# Reading a minibinder interface on RNA 2',3'-cyclic phosphodiesterase

The surface this binder covers is a stretch of strands and loops, where arginines and lysines lie among acidic and nonpolar side chains. It belongs to RNA 2',3'-cyclic phosphodiesterase from Actinomycetota, and the binder is a helical miniprotein of 74 residues. Every structure and change in binding described here is computed, not measured.

Target sequence: MSRLFVALWPPDHVVARLEELHRKDQVGARFVVPENWHVTLRFLGNADPNEVADALDRAQFAPTTVTLGPAVDVGNQRTLFVPATGTDALAAEVVDVTRHLGDEKIRERHLGHVTIARLKKGANMPRVLGELIDAQWAPAEVALVESRLHPDGARYDTLQTWPI

Starting binder sequence: LIAAALRNLEALVEEIRRMTNAESEAALRQMDREIDEALRNPEASGVTPEELDDAQDFFEDLVAFASPDGDYFN

All mutations are in the binder. Each trial modifies the current lead, the best design so far, and is compared with it.

## Trial 1

Should I expect valine 63 to lysine to boost binding?

Result: No, expect little change. Binder Val63, on helix 4, only grazes target Arg118. Lysine puts a positive charge near target Arg78, but any repulsion appears small or offset by shifts elsewhere. The starting design remains the current lead.

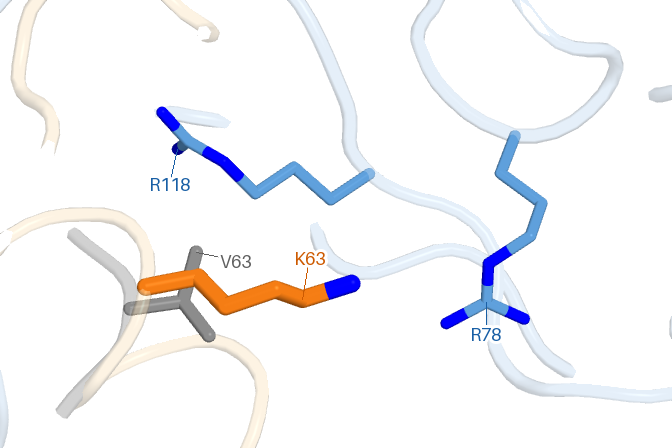
Valine 63 to lysine, with the old side chain gray, the new one orange, and target Arg78 and Arg118 blue. Here and below, any dashes link polar atoms that lie close in one sampled model; a bond that most other predictions lack is treated as absent in the text.

## Trial 2

True or false: with aspartate 61 to glycine and phenylalanine 65 to methionine, predicted binding is weaker than the current lead's.

Result: True, it is predicted to be weaker. On helix 4, glycine gives up the salt bridge to target Arg30. Methionine keeps most of phenylalanine's contacts but stops packing against target Ser147. Either loss could matter, and neither mutation is kept.

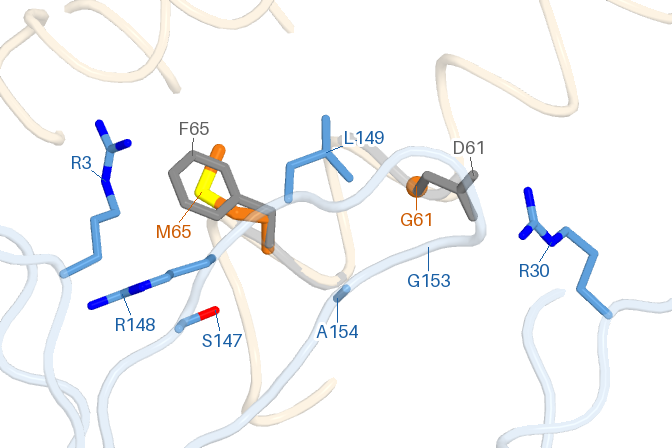
Aspartate 61 to glycine and phenylalanine 65 to methionine, with target Arg3, Arg30, Ser147 and Leu149.

## Trial 3

Where does glutamate 25 to lysine stand against the current lead in predicted binding?

Result: Ahead of it. Binder Glu25, on helix 3, sits near the similarly charged target Glu104. Lysine turns that pairing into a salt bridge, which probably outweighs its own closeness to target Arg107. The mutation is carried forward.

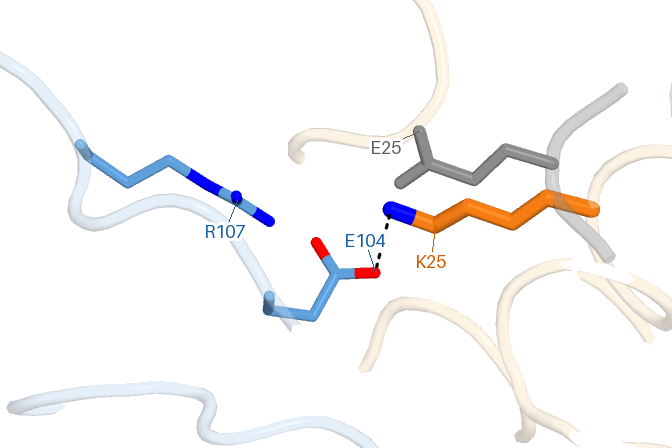
Glutamate 25 to lysine, with target Glu104 and Arg107.

## Trial 4

Do phenylalanine 59 to tyrosine and phenylalanine 65 to tyrosine strengthen predicted binding?

Result: No, it stays about the same. On helix 4, either ring at position 59 merely brushes target Arg78. Binder Tyr65 keeps the old packing and adds a hydrogen bond to target Arg3, but other binder contacts with that arginine disappear, perhaps cancelling the gain. Both mutations are dropped.

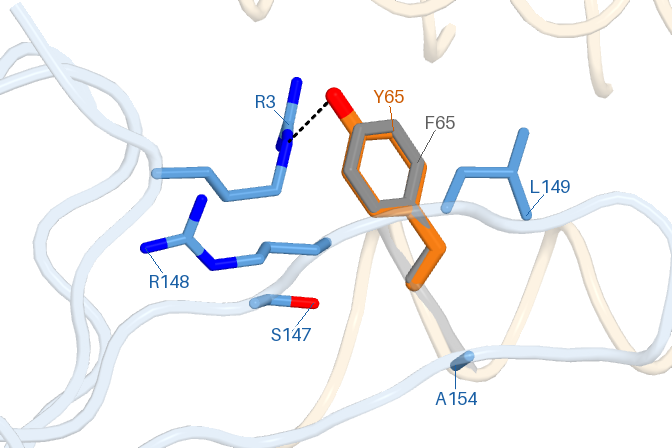
Phenylalanine 65 to tyrosine, with target Arg3, Ser147, Arg148 and Leu149.

## Trial 5

Should I expect phenylalanine 58 to isoleucine with aspartate 69 to leucine to boost binding?

Result: No, expect a large decline. In the binder's last loop, Asp69 makes a salt bridge to target Arg107 and a backbone hydrogen bond to target His113; leucine makes neither. On helix 4, isoleucine loses phenylalanine's packing against target Leu149. The polar and nonpolar losses cannot be weighed separately, and the current lead stays.

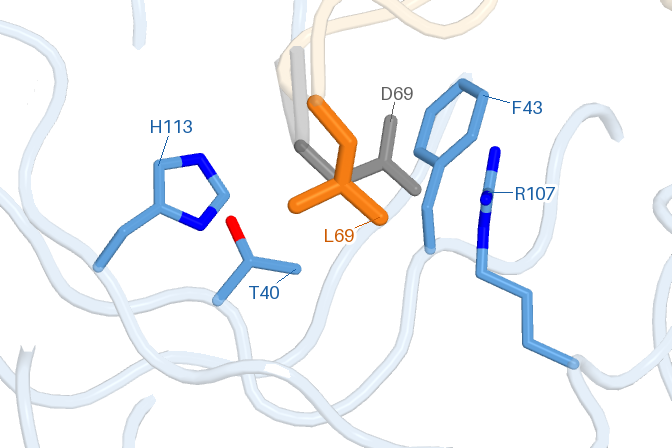
Aspartate 69 to leucine, with target Thr40, Phe43, Arg107 and His113.

## Trial 6

True or false: glutamate 10 to phenylalanine is predicted to loosen binding.

Result: False; predicted binding is roughly equal. Both side chains rest against target Pro151 from helix 2. The aromatic ring finds no new partner and is not kept.

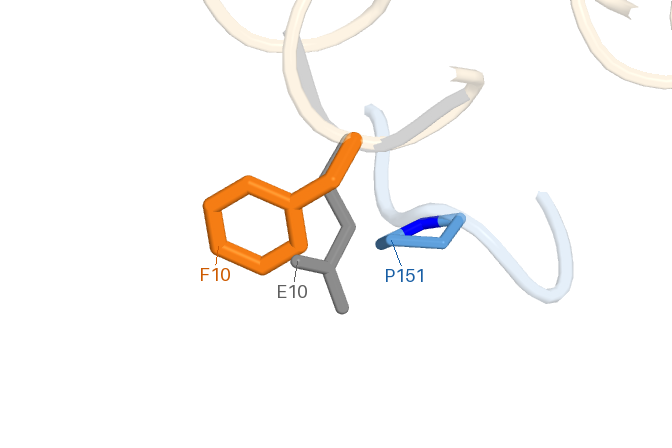
Glutamate 10 to phenylalanine, with target Pro151.

## Trial 7

Where does alanine 64 to glutamate stand relative to the current lead in modelled binding?

Result: About level with it. This helix 4 position retains its backbone hydrogen bond to target Tyr156. Glutamate adds a salt bridge to target Arg118, a hydrogen bond to target Asn36 and further packing. The cost of stripping water from the carboxylate may cancel these gains. Alanine stays.

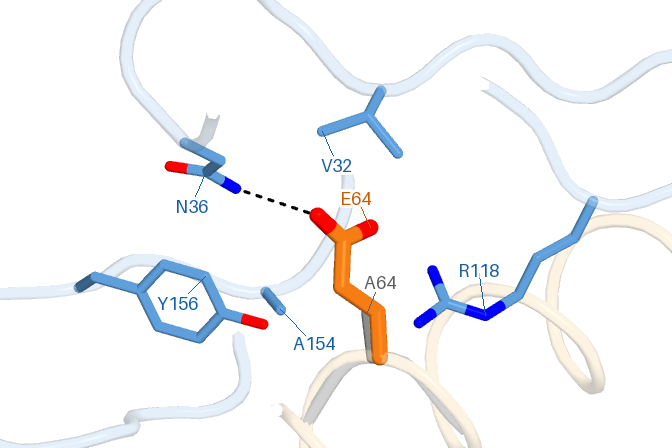
Alanine 64 to glutamate, with target Asn36, Arg118 and Tyr156.

## Trial 8

Do arginine 17 to methionine and glutamate 60 to leucine strengthen predicted binding?

Result: Yes, stronger binding is predicted. On helix 2, methionine trades hydrogen bonds with target His150 and the Leu149 backbone for packing against target Arg148 and Leu149. On helix 4, leucine surrenders a salt bridge to target Arg78, still touches target Arg30 and Arg118, and reaches target Leu119 and Lys120.

The long carbon stems of arginine and lysine can suit nonpolar partners, which may explain the gain. Neither mutation can be credited alone, and both are carried forward.

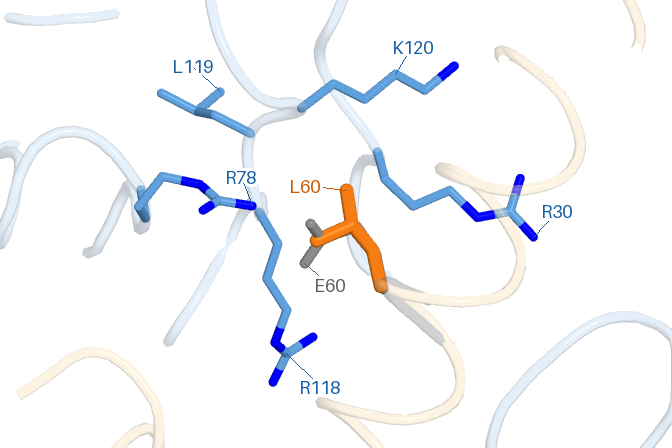
Glutamate 60 to leucine, with target Arg30, Arg78, Arg118, Leu119 and Lys120.

## Trial 9

Should I expect proline 68 to leucine to boost binding?

Result: No, expect a decline. Binder Pro68 nestles against target Phe5, Phe43 and Tyr156, with backbone hydrogen bonds to target His38 and Thr40. Leucine holds no lasting contact. Proline's rigid ring probably shapes the loop to fit this aromatic patch, and it stays.

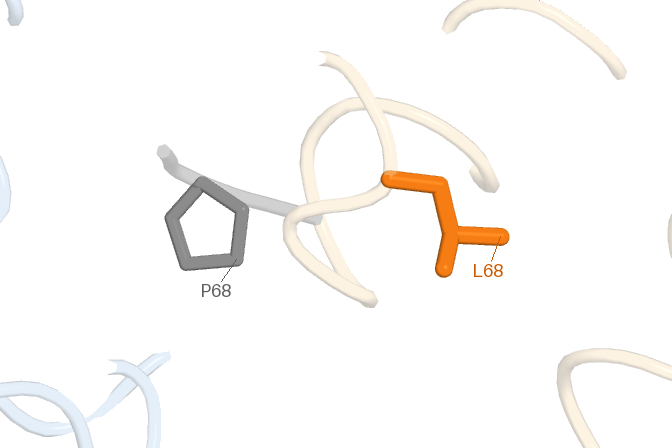
Proline 68 to leucine, with the old binder laid onto the new pose and no target residue near enough to draw.

## Trial 10

True or false: alanine 64 to lysine with phenylalanine 65 to tryptophan gives weaker predicted binding than the current lead.

Result: True, the modelled binding is weaker. Both helix 4 positions keep their contacts and add others, lysine with target Asn36 and Ala154, tryptophan with the backbone of target Ser147. However, binder Met19, Thr20 and Asn21 lose contacts with target Arg3. Extra bulk, or positive charge in a basic neighborhood, could be responsible. Neither mutation is kept.

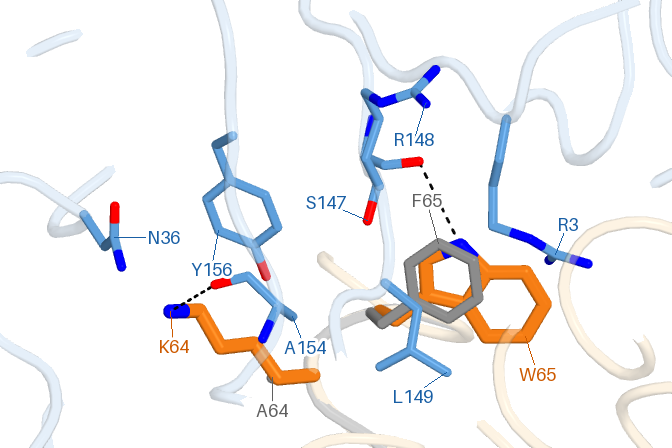
Alanine 64 to lysine and phenylalanine 65 to tryptophan, with target Arg3, Asn36, Ser147 and Ala154.

## Trial 11

Where does serine 24 to glutamine with phenylalanine 65 to tyrosine stand in predicted binding?

Result: Behind the current lead. Glutamine on helix 3 hydrogen-bonds to target Arg3 as serine does, and tyrosine keeps phenylalanine's contacts, so the direct contacts offer no explanation. The level outcome with binder Tyr65 in trial 4 casts suspicion on glutamine, though the surrounding sequence differs. Both mutations are dropped.

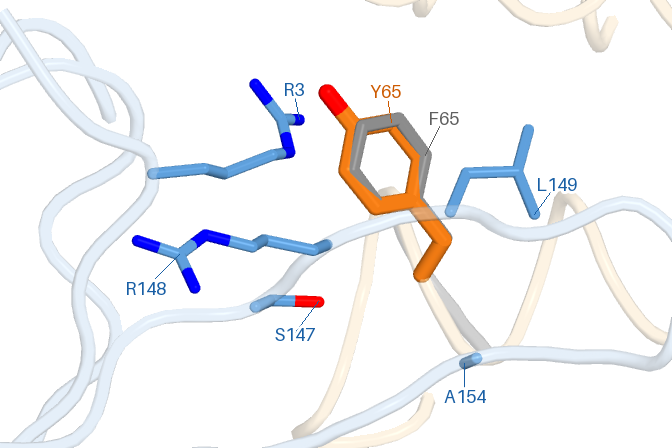
Phenylalanine 65 to tyrosine, with target Arg3, Ser147, Arg148 and Leu149.

## Trial 12

Does leucine 39 to methionine strengthen predicted binding?

Result: No, it stays about the same. Either side chain lies against target Lys121 from helix 3, apparently supplying similar nonpolar surface. Leucine stays.

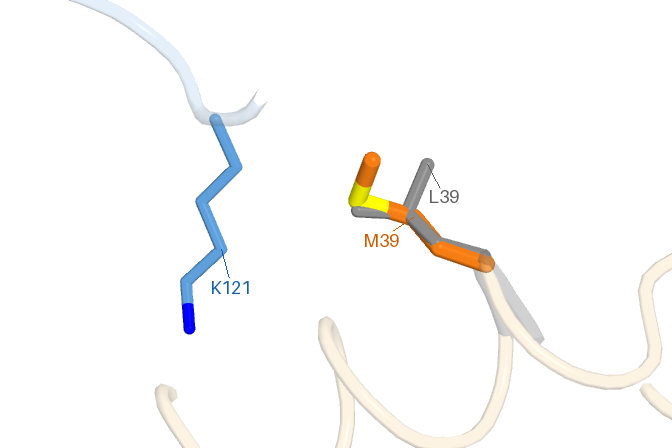
Leucine 39 to methionine, with target Lys121.

## Trial 13

Should I expect aspartate 61 to tyrosine to boost binding?

Result: No, a decline is likely. Tyrosine gains packing against target Leu149 and a hydrogen bond to the backbone of target His150, but forfeits the salt bridge to target Arg30. Binder helix 2 also loses packing against target His150 and Pro151. The same bridge disappears in trial 2, suggesting that negative charge matters here. Aspartate stays.

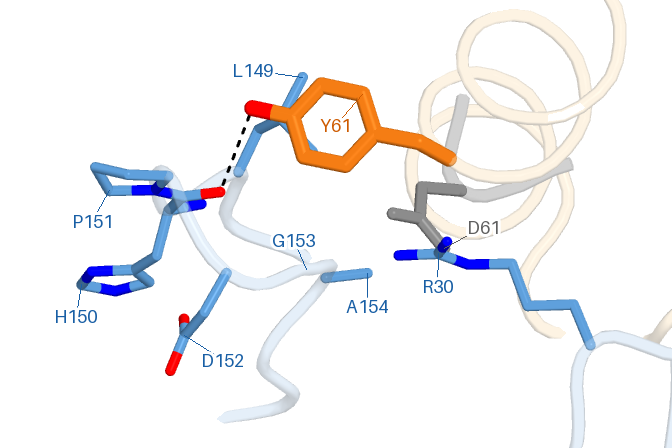
Aspartate 61 to tyrosine, with target Arg30, Leu149, His150 and Gly153.

## Trial 14

True or false: the leucine 60 to tryptophan variant is predicted to bind less tightly than the current lead.

Result: True, looser binding is predicted. Tryptophan keeps leucine's partners and extends to target Gly28 and Ala29, yet binder Asp32 and Ile35 lose contacts with target Lys121 while new ones form at target Lys120. The large ring may disturb the neighboring fit, and it is not kept.

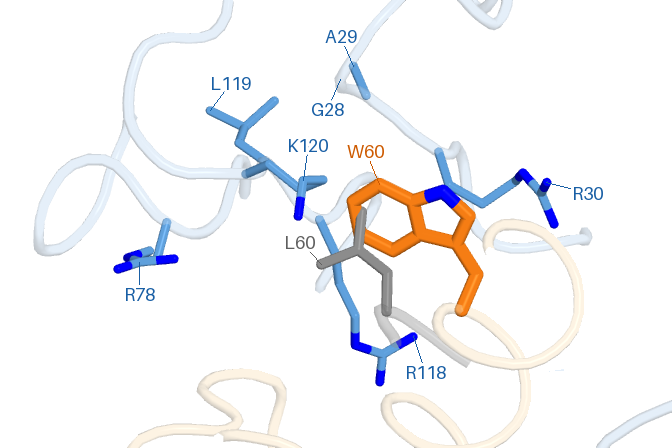
Leucine 60 to tryptophan, with target Gly28, Ala29, Arg30, Arg118 and Lys120.

## Trial 15

Where does leucine 62 to phenylalanine stand against the current lead in computed binding?

Result: Ahead of it. Both side chains, on helix 4, only skim target Leu149. Elsewhere, binder Asn21 gains contacts with target Asp103 while losing others, so the contacts do not clearly explain the improvement. The mutation is carried forward.

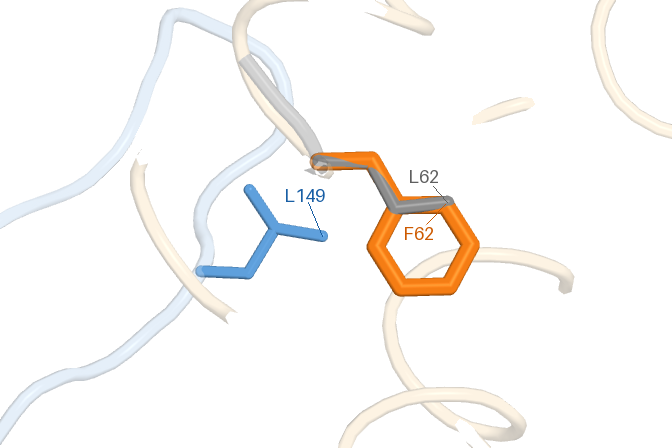
Leucine 62 to phenylalanine, with target Leu149.

## Trial 16

Do threonine 20 to tyrosine and alanine 66 to isoleucine strengthen predicted binding?

Result: No, it gets far weaker. Binder loop position 20 has little target contact before or after. Isoleucine on helix 4 gains packing and a backbone hydrogen bond with target Arg3, while binder Met19 and Asn21 lose backbone hydrogen bonds to target Arg3 and Asn46, respectively. Crowding by either larger side chain is plausible, and both are dropped.

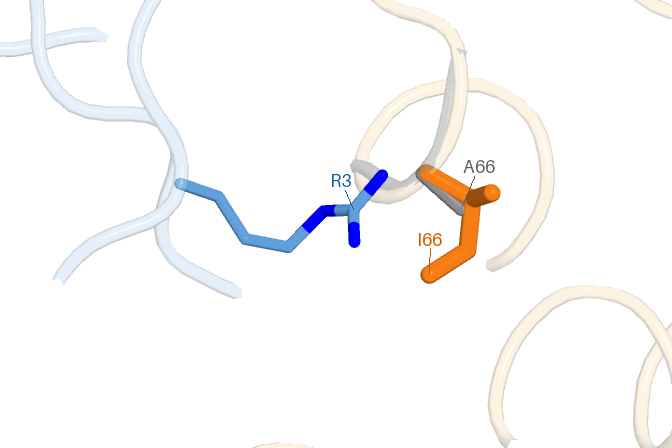
Alanine 66 to isoleucine, with target Arg3.

## Trial 17

Should I expect aspartate 32 to alanine to boost binding?

Result: No, expect little change. Alanine on helix 3 loses the salt bridge and backbone hydrogen bond to target Lys121. Binder Asp36 also pairs with that lysine, which may make the loss tolerable. The current lead stays.

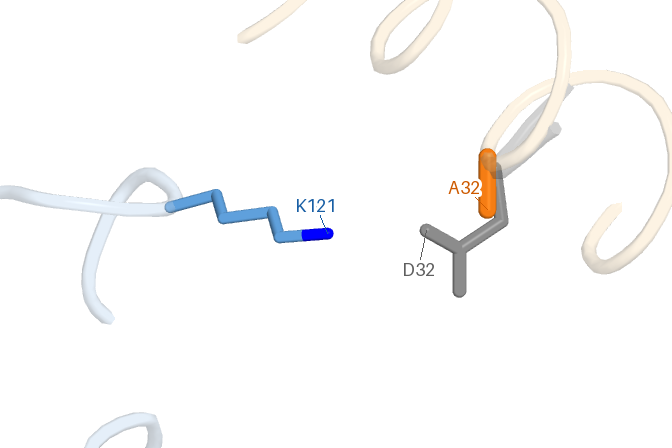
Aspartate 32 to alanine, with target Lys121.

## The final design

The best design overall comes from trial 15 and carries arginine 17 to methionine, glutamate 25 to lysine, glutamate 60 to leucine and leucine 62 to phenylalanine. It is predicted to bind far better than the start, and its interface is modelled with confidence.

Final binder sequence: LIAAALRNLEALVEEIMRMTNAESKAALRQMDREIDEALRNPEASGVTPEELDDAQDFFLDFVAFASPDGDYFN

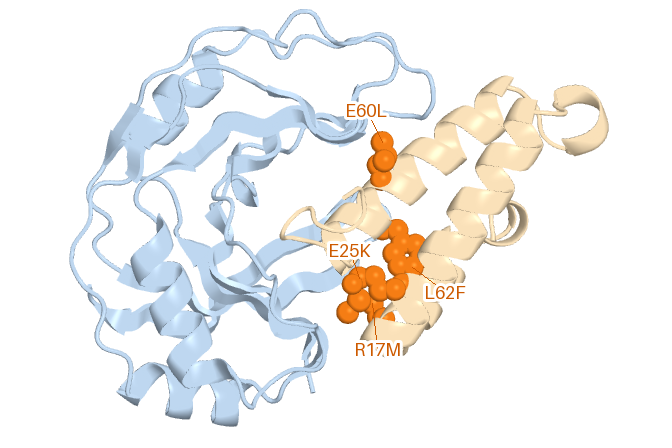
The whole final complex, with the target pale blue, the binder pale orange and the side chains that differ from the start as orange spheres.

## What this target wants from a binder

The predictions favor locally matched charges: binder Lys25 facing target Glu104, binder Asp61 facing target Arg30 and, on the evidence of a paired mutation, binder Asp69 facing target Arg107. Not every salt bridge helps, since adding one at binder position 64 or removing one at 32 changes little.

For packing, they favor binder Pro68 against the target's aromatic patch and medium-sized nonpolar side chains at binder positions 17 and 60, whose benefit is seen jointly. Binder Phe58 and Phe65, against target Leu149, are sensible to retain, though neither is tested alone. Binder Phe62 is favored for reasons that remain unclear.

They argue against replacing binder Pro68 with leucine or putting large aromatics at binder positions 60 and 61. Enlarging binder positions 20 and 66, 24 and 65, or 64 and 65 together also lowers predicted binding, possibly by crowding target Arg3. A new contact is best judged alongside those it displaces.